Designing an antibody Fv against a DUF2829 domain-containing protein

The target is a DUF2829 domain-containing protein, whose residues appear without a prefix: MNFASALFSLKRGHKIKRKHWAGWWELDGNEVMMHCYDGRVINIRDSEDITYTIENMACDDWTIADNYGAKGEI

The starting Fv has heavy (H:) and light (L:) chains, each numbered sequentially: VH: QVQLVQSGAEVKKPGASVKVSCKASGYTFTFFYMNWMRQAPGQGLEWMGWINPSYGSTTYADKFQGRVTFTLDTSISTAYMELSRLRSDDTAVYYCARDDDPHIPDTPGKWGQGTLVTVSS VL: DVVMTQSPLSLPVTLGQPASISCRSSQSLLDSNGNSLLHWYLQKPGQSPQLLIYLASNRAWGVPDRFSGSGSGTDFTLKISRVEAEDVGVYYCMQALQTPFTFGQGTKLEIK

Modelled complex:
Amino acid sequence: MNFASALFSLKRGHKIKRKHWAGWWELDGNEVMMHCYDGRVINIRDSEDITYTIENMACDDWTIADNYGAKGEI
Amino acid sequence: QVQLVQSGAEVKKPGASVKVSCKASGYTFTFFYMNWMRQAPGQGLEWMGWINPSYGSTTYADKFQGRVTFTLDTSISTAYMELSRLRSDDTAVYYCARDDDPHIPDTPGKWGQGTLVTVSS
Amino acid sequence: DVVMTQSPLSLPVTLGQPASISCRSSQSLLDSNGNSLLHWYLQKPGQSPQLLIYLASNRAWGVPDRFSGSGSGTDFTLKISRVEAEDVGVYYCMQALQTPFTFGQGTKLEIK
Repeated sequence: MNFASALFSLKRGHKIKRKHWAGWWELDGNEVMMHCYDGRVINIRDSEDITYTIENMACDDWTIADNYGAKGEI
Repeated sequence: QVQLVQSGAEVKKPGASVKVSCKASGYTFTFFYMNWMRQAPGQGLEWMGWINPSYGSTTYADKFQGRVTFTLDTSISTAYMELSRLRSDDTAVYYCARDDDPHIPDTPGKWGQGTLVTVSS
Repeated sequence: DVVMTQSPLSLPVTLGQPASISCRSSQSLLDSNGNSLLHWYLQKPGQSPQLLIYLASNRAWGVPDRFSGSGSGTDFTLKISRVEAEDVGVYYCMQALQTPFTFGQGTKLEIK
């Protein structure tokens, strides 16, 4: 899906990711949190590379990541 | 703009050590792994390892284990590669390269300009 | 170590014609997510390498759509649909599944 569709899902509380990512983006309140492949969690606002953020938003391979982990592994 | 600016060319004798610096700008230094590669004159590319600037953890290619050390100075957004006990076949251009995306492992995407190290007897 | 084998090693091409470069690994590059950990780089004369294609088939940002990557597991192809003068240089594949990460020998693309 394009990012506009992914953003709609993100606002409804879903995790979203690009197709080949090992990580995802998720809302925490009003903040978009980047879940990195190595387990780090980074607020997207703390990135100084806004071009990187915009380039990912311009992609059309976004998908829902809610079932990425096993159910009940909280 | 993301930039990686490396230190200048060096001439060393066999048995010496060299320390190459890589100063990063235009991004949050601790978000992305830093890789080191080299390229002997007229030859292909060789991966030397990476450092995670968040934790300081490293991985070295087996060939360089025991001779190479990656270090950081996060206060100036700078990575360092030190290669010891130099020999003539260590003559190469050395590159730092930042990973392209923190969601994808092991994808060097932004490269410094390279540092020529010449080892001659 | 994973051995990466490129062919051809020298590739003279007429401007505007397609080009194709093969890369073969000595073992599968598939990870547990179904990605092939294979990247393509271009080193233009006198320059640092630049990332073209990551994970076999994904173009890096700003890479023209005349570049495409395909393949999975052990056999990979980089294609240029119409070669331009700025495409001259040495192309490398790199595997990033198993340390040490390793490059192919390079393919020198030239305009004839």

All structures and binding effects described here are computed, and none is measured.

What happens with H:His103→Phe in CDR-H3? Predicted affinity is lower, so the starting design remains the current lead. The histidine nestles among Trp21, Gly23, Trp25 and Met34, hydrogen-bonds to Trp25 and Tyr52, and pairs its backbone with that of Ala22. The variant cannot be placed reliably on the target. Phenylalanine's ring lacks hydrogen-bonding nitrogens, which this pocket probably needs.

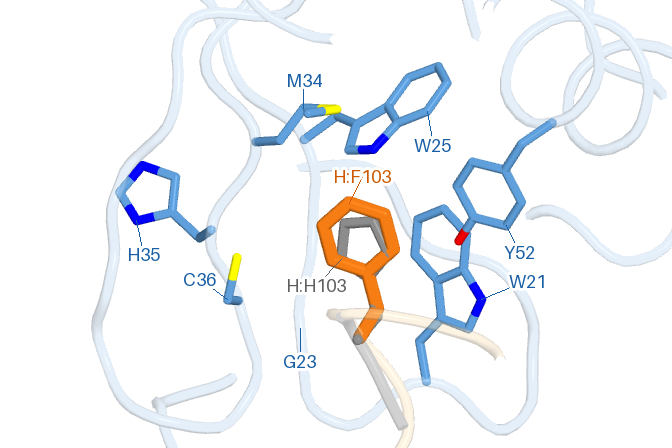
H:His103→Phe near Trp21, Trp25, Met34 and Tyr52, with the old side chain gray, the new one orange and target residues blue. The close-ups each come from a single predicted structure, whose polar contacts are dashed; the description keeps to bonds found in a majority of the models.

How does H:Phe29→His/H:Phe31→Ile fare in CDR-H1? It is a better predicted binder and becomes the current lead. Neither residue at H:29 holds a lasting target contact, while H:Ile31, like the phenylalanine, rests against Ile42, Asp46 and Ser47 and bonds to Arg40 through its backbone. Nearby, H:Thr28 and H:Thr30 rearrange their hydrogen bonds, and H:Phe32 meets Asp49. The loop may sit better overall, but neither swap can take the credit alone.

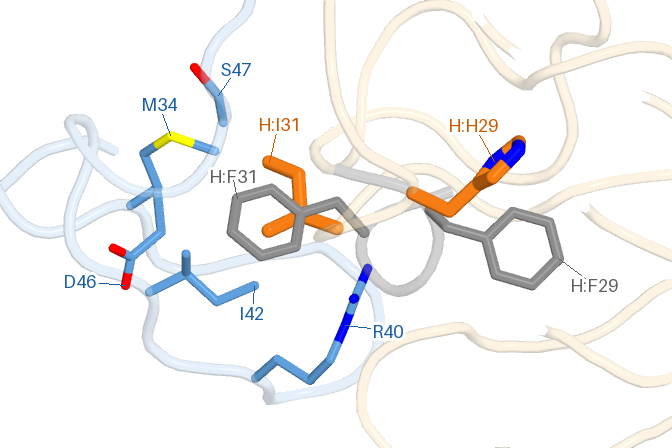
H:Phe29→His/H:Phe31→Ile with Arg40, Ile42, Asp46 and Ser47.

What about H:Asn52→Glu/H:Asp101→Ile, in CDR-H2 and CDR-H3? The predicted loss is large. In the current lead, H:Asn52 hydrogen-bonds to Arg40, and H:Asp101 to Trp21 and Tyr52. Isoleucine's side chain cannot make such bonds, a plausible cause, although with two swaps and no dependable model of the complex this remains a guess.

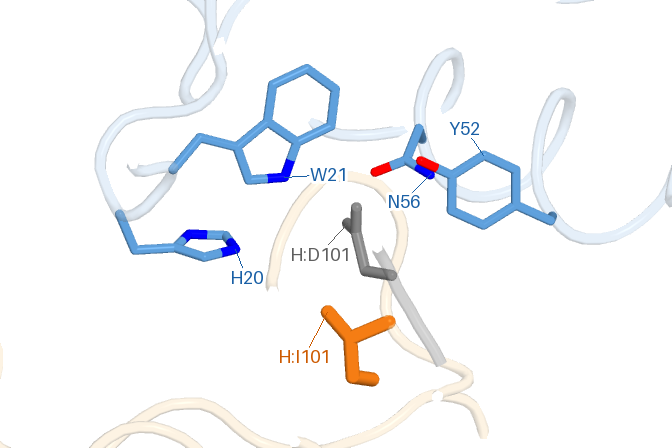
H:Asp101→Ile near Trp21 and Tyr52, with the variant overlaid on the earlier design's pose.

Does H:Asp100→Leu in CDR-H3 make a difference? It is predicted to be advantageous and is carried forward. Both side chains only graze Tyr52, so the contacts do not explain the gain. Shedding a negative charge near a site with several acidic residues may help.

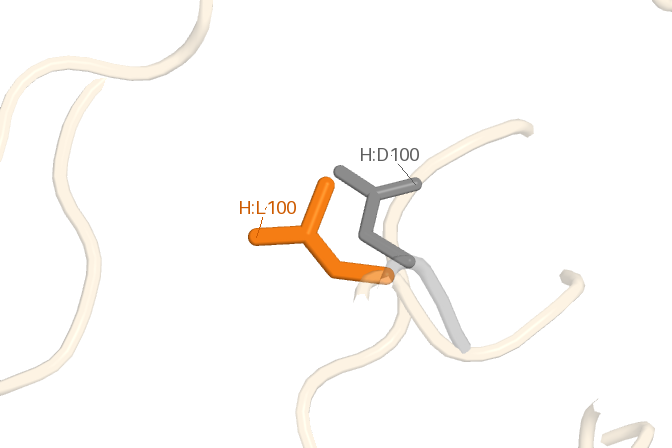
H:Asp100→Leu, with no target residue near enough to be drawn.

What follows from H:Ile31→Leu/H:Pro102→Phe, in CDR-H1 and CDR-H3? This variant is a poorer predicted binder. Leucine trades Met34 and Asp46 for Glu48, while phenylalanine keeps proline's contacts with Met34, Cys36, Tyr37 and Tyr52. Elsewhere, H:Tyr33 stops leaning on Arg40 and H:His103 leaves Met34, suggesting that one or both new shapes disturb their neighbours.

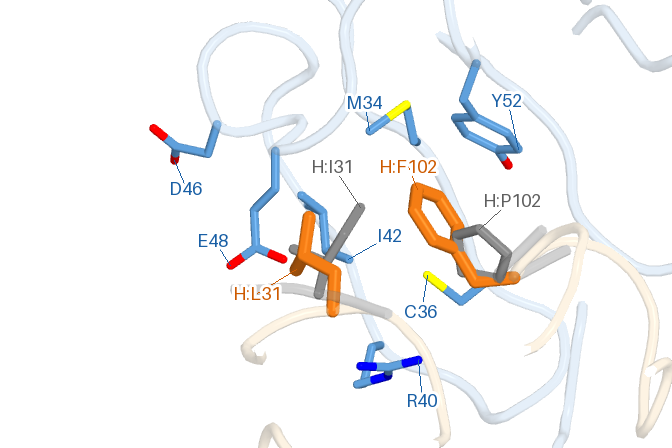
H:Ile31→Leu/H:Pro102→Phe with Met34, Cys36, Ile42, Glu48 and Tyr52.

And H:Asn52→Phe in CDR-H2? It is predicted to be damaging. Asparagine only brushes Asp38 and Arg40 in the current lead. The new ring lies against Arg40, but H:Tyr33, H:Ser54 and H:Tyr55 all lose contacts with that arginine. One bulky group apparently displaces a better arrangement.

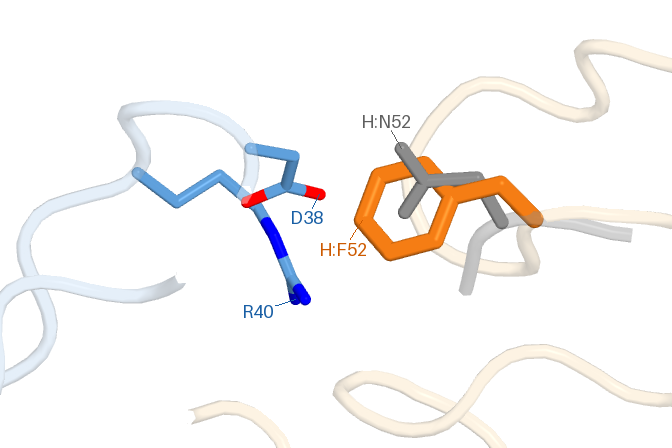
H:Asn52→Phe beside Asp38 and Arg40.

What does H:Ile31→Ser do? It brings a predicted loss. Serine retains the backbone hydrogen bond to Arg40 but gives up the packing against Met34, Ile42, Asp46 and Ser47, and new contacts between H:His29 and Glu48 do not compensate. This partly greasy patch seems to need nonpolar bulk.

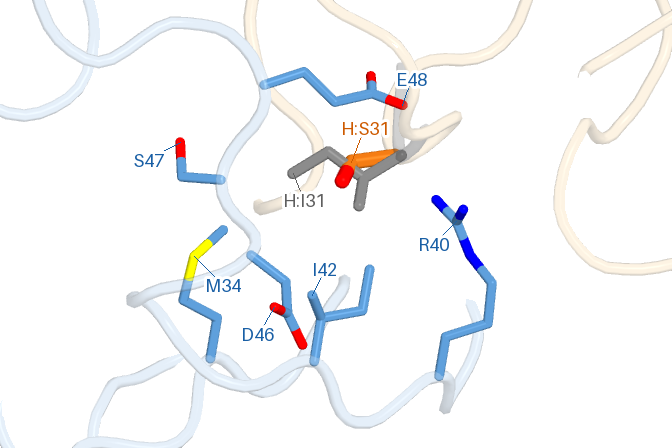
H:Ile31→Ser with Met34, Arg40, Ile42, Asp46 and Ser47.

Where does H:Thr28→His/H:Thr30→Lys in CDR-H1 leave the design? The pair is predicted to be tolerated, with about the same affinity, and the current lead stays. Histidine preserves the hydrogen bond to Glu48 and adds packing, while lysine exchanges a bond to the Asp46 backbone for a salt bridge with Glu48. That bridge may do little more than repay the cost of stripping water from the charges.

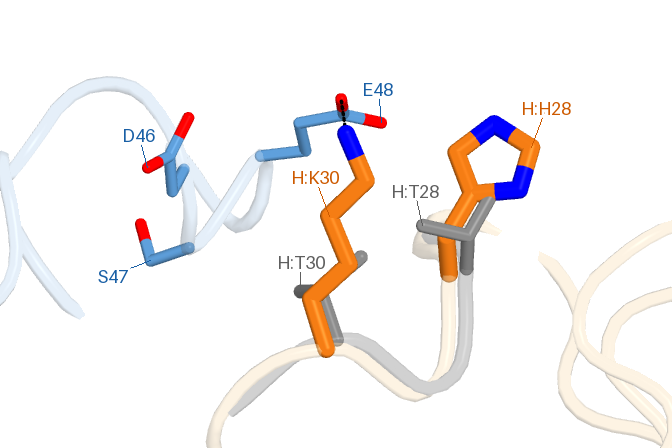
H:Thr28→His/H:Thr30→Lys near Asp46, Ser47 and Glu48.

How about H:Tyr27→Lys/H:Asp101→Ser, in CDR-H1 and CDR-H3? Predicted affinity is lower. Lysine touches Glu48 as tyrosine does, whereas serine holds Tyr52 but loses Trp21. H:His103 also slips from Gly23, and H:Ile31 from Met34, though other contacts form. Aspartate's ability to bridge two aromatic residues probably matters, but this pair does not isolate it.

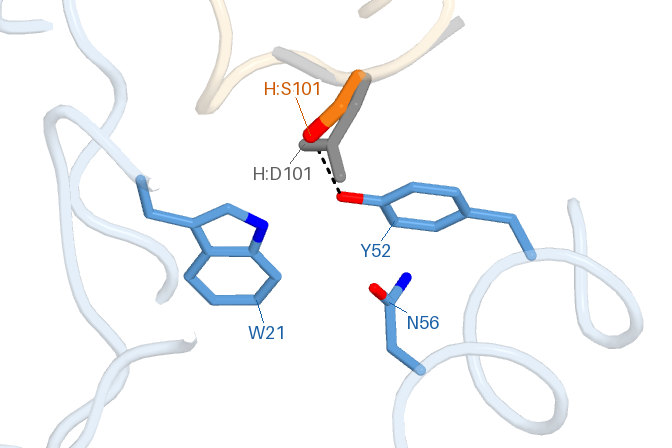
H:Asp101→Ser with Trp21, Tyr52 and Asn56.

What comes of H:Pro102→Gly/H:Asp106→Glu within CDR-H3? The result is a poorer predicted binder. Glycine keeps the backbone bond to Tyr37 but has no ring to press against Met34, Cys36 and Tyr52. Glutamate retains aspartate's hydrogen bond to Tyr37 and adds packing. The vacated space and a floppier loop are the likelier explanation.

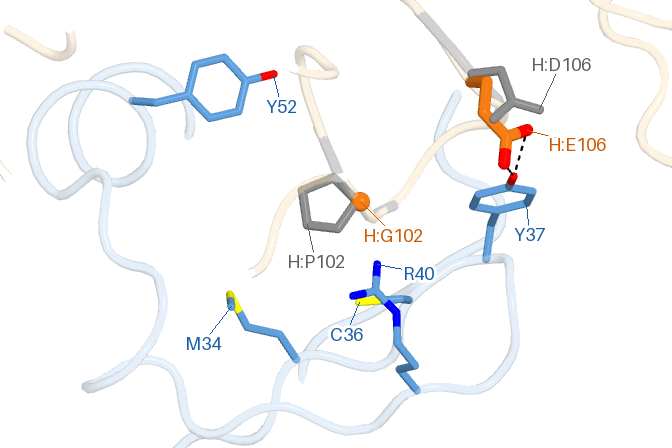
H:Pro102→Gly/H:Asp106→Glu with Met34, Cys36, Tyr37 and Tyr52.

What if the swaps are H:Ile31→Ser/H:Tyr55→Ile, in CDR-H1 and CDR-H2? Together they are predicted to be damaging. Serine again forfeits the patch around Ile42, and isoleucine at H:55 lacks tyrosine's contact with Arg40. Extra packing on His20 from H:Ile104, L:Tyr54 and L:Leu55 does not offset this. Since serine alone already gives a predicted loss, the share due to H:55 is unclear.

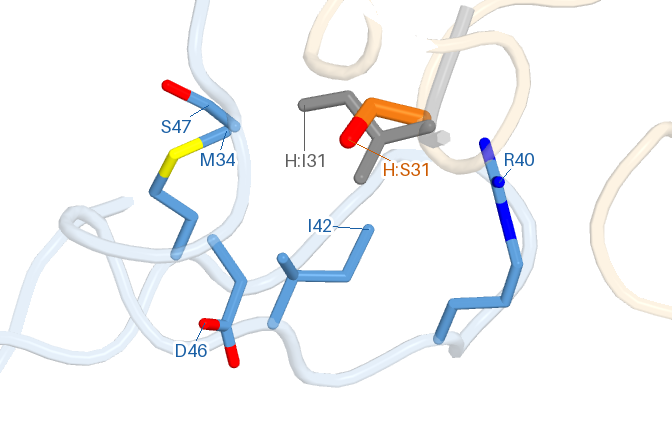
H:Ile31→Ser near Met34, Ile42, Asp46 and Ser47.

How does the design respond to H:Asp99→Glu/H:Pro105→Ile in CDR-H3? Predicted affinity is higher, and this variant becomes the current lead. Glutamate just reaches Arg40, where aspartate has no stable contact, and isoleucine takes over proline's place against Tyr37. H:Tyr27 loses its packing on Glu48, and H:Asp106 its bond to Tyr37. Charge attraction or a snugger nonpolar fit could contribute, but the contacts offer no clear explanation.

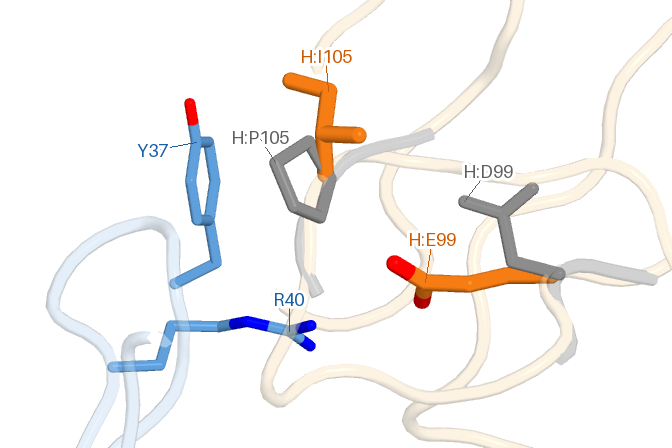
H:Asp99→Glu/H:Pro105→Ile beside Tyr37 and Arg40.

What is the effect of H:Tyr27→Ser/H:Phe32→Lys in CDR-H1? Predicted affinity is far lower. Position H:27 only skims Glu48 either way, but lysine turns to Glu48 and abandons phenylalanine's contact with Tyr52. H:Arg98 switches its salt bridge from Asp49 to Glu48, and Arg40 pairs with H:Glu99 while losing H:Ser54 and H:Tyr55. The new charge pairs seem a poor substitute for the original network.

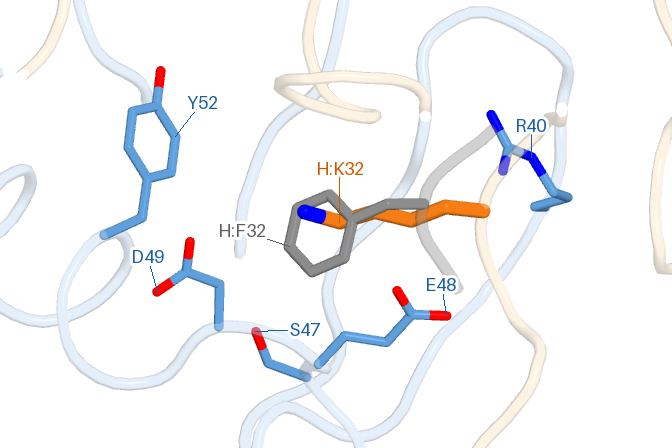
H:Phe32→Lys with Glu48, Asp49 and Tyr52.

And H:Tyr33→Ile/H:Asn52→Phe, across CDR-H1 and CDR-H2? The combination gives a large predicted loss. Tyrosine hydrogen-bonds to Asp38 and lies against Arg40, whereas isoleucine merely grazes Tyr37. Phenylalanine meets both Asp38 and Arg40, but it has no hydroxyl to replace the missing bond.

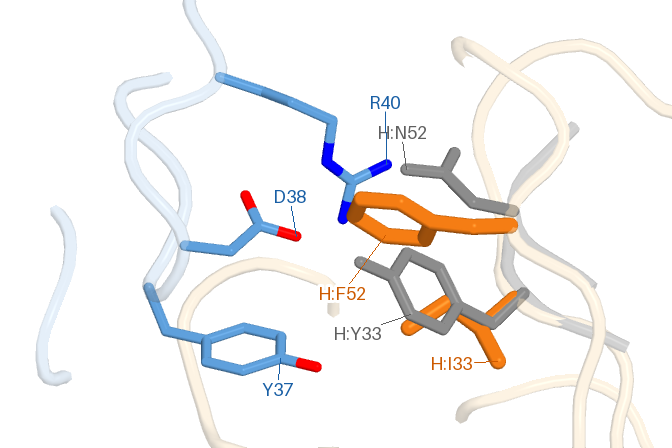
H:Tyr33→Ile/H:Asn52→Phe near Tyr37, Asp38 and Arg40.

What does H:Asn52→Phe do alone on the current lead? It makes a far poorer predicted binder. Once more, asparagine's glancing contact gives way to a ring against Arg40, and H:Ser54 and H:Tyr55 lose their hold there. H:Asp101 also loses its packing on Trp21. The repetition supports crowding around Arg40 as the cause.

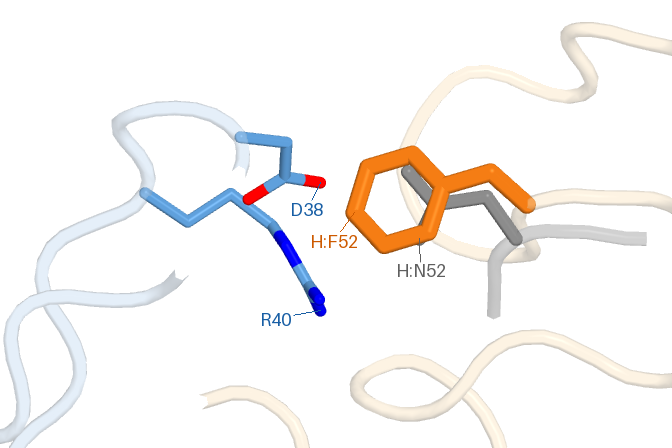
H:Asn52→Phe with Asp38 and Arg40.

What about H:Tyr33→Ile by itself? It is predicted to be severely damaging. Isoleucine keeps neither the bond to Asp38 nor the contact with Arg40, and although H:Asn52 now bonds to Asp38 and H:Ser54 settles against Arg40, they do not make up the difference. Tyrosine's reach, ring and hydroxyl appear well matched to this charged pair. Either half of the earlier double swap thus suffices for a large predicted loss.

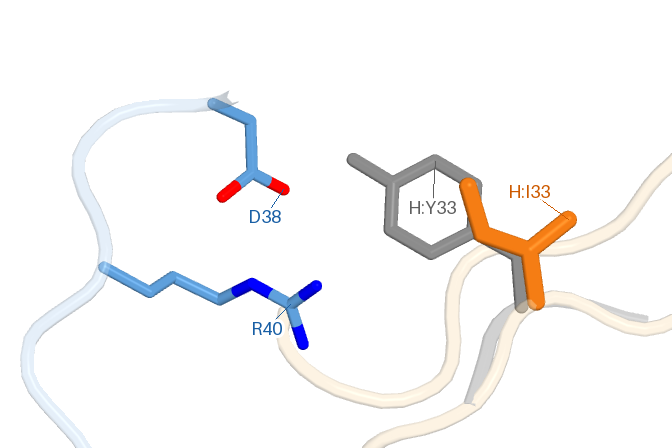
H:Tyr33→Ile beside Asp38 and Arg40.

The best design overall carries H:Phe29→His/H:Phe31→Ile/H:Asp99→Glu/H:Asp100→Leu/H:Pro105→Ile. It is a far better predicted binder than the start, with a confidently modelled interface.

Its sequence is: VH: QVQLVQSGAEVKKPGASVKVSCKASGYTHTIFYMNWMRQAPGQGLEWMGWINPSYGSTTYADKFQGRVTFTLDTSISTAYMELSRLRSDDTAVYYCARELDPHIIDTPGKWGQGTLVTVSS VL: DVVMTQSPLSLPVTLGQPASISCRSSQSLLDSNGNSLLHWYLQKPGQSPQLLIYLASNRAWGVPDRFSGSGSGTDFTLKISRVEAEDVGVYYCMQALQTPFTFGQGTKLEIK

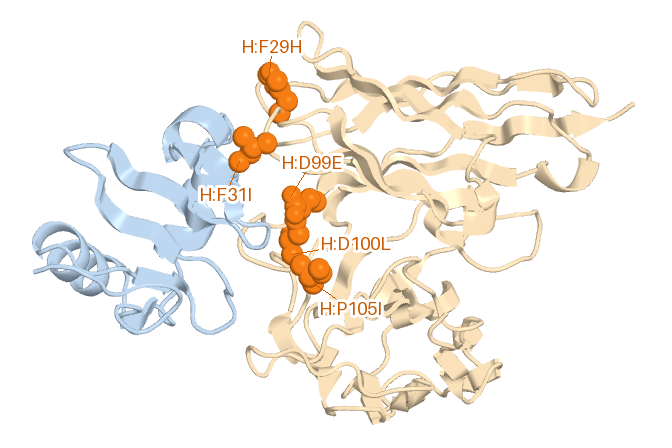
The whole final complex, with the target pale blue, the binder pale orange and side chains that differ from the start as orange spheres.

What, then, does this target want from a binder? In CDR-H3, the predictions favor an aspartate at H:101 bridging Trp21 and Tyr52, a compact proline at H:102, and a hydrogen-bonding histidine at H:103. Around that core they prefer leucine at H:100 and, as a pair, glutamate at H:99 with isoleucine at H:105. They also favor nonpolar isoleucine at H:31, phenylalanine at H:32 against Tyr52, and tyrosine at H:33 spanning Asp38 and Arg40, with a small polar residue at H:52 leaving room for H:Ser54 and H:Tyr55. H:Arg98 pairs with Asp49 and the light chain covers His20 and Glu55, though no swap tests these. The predictions argue against crowding Arg40, shrinking well-packed side chains, replacing hydrogen-bonding groups in the core with nonpolar ones, and counting on added salt bridges for a gain.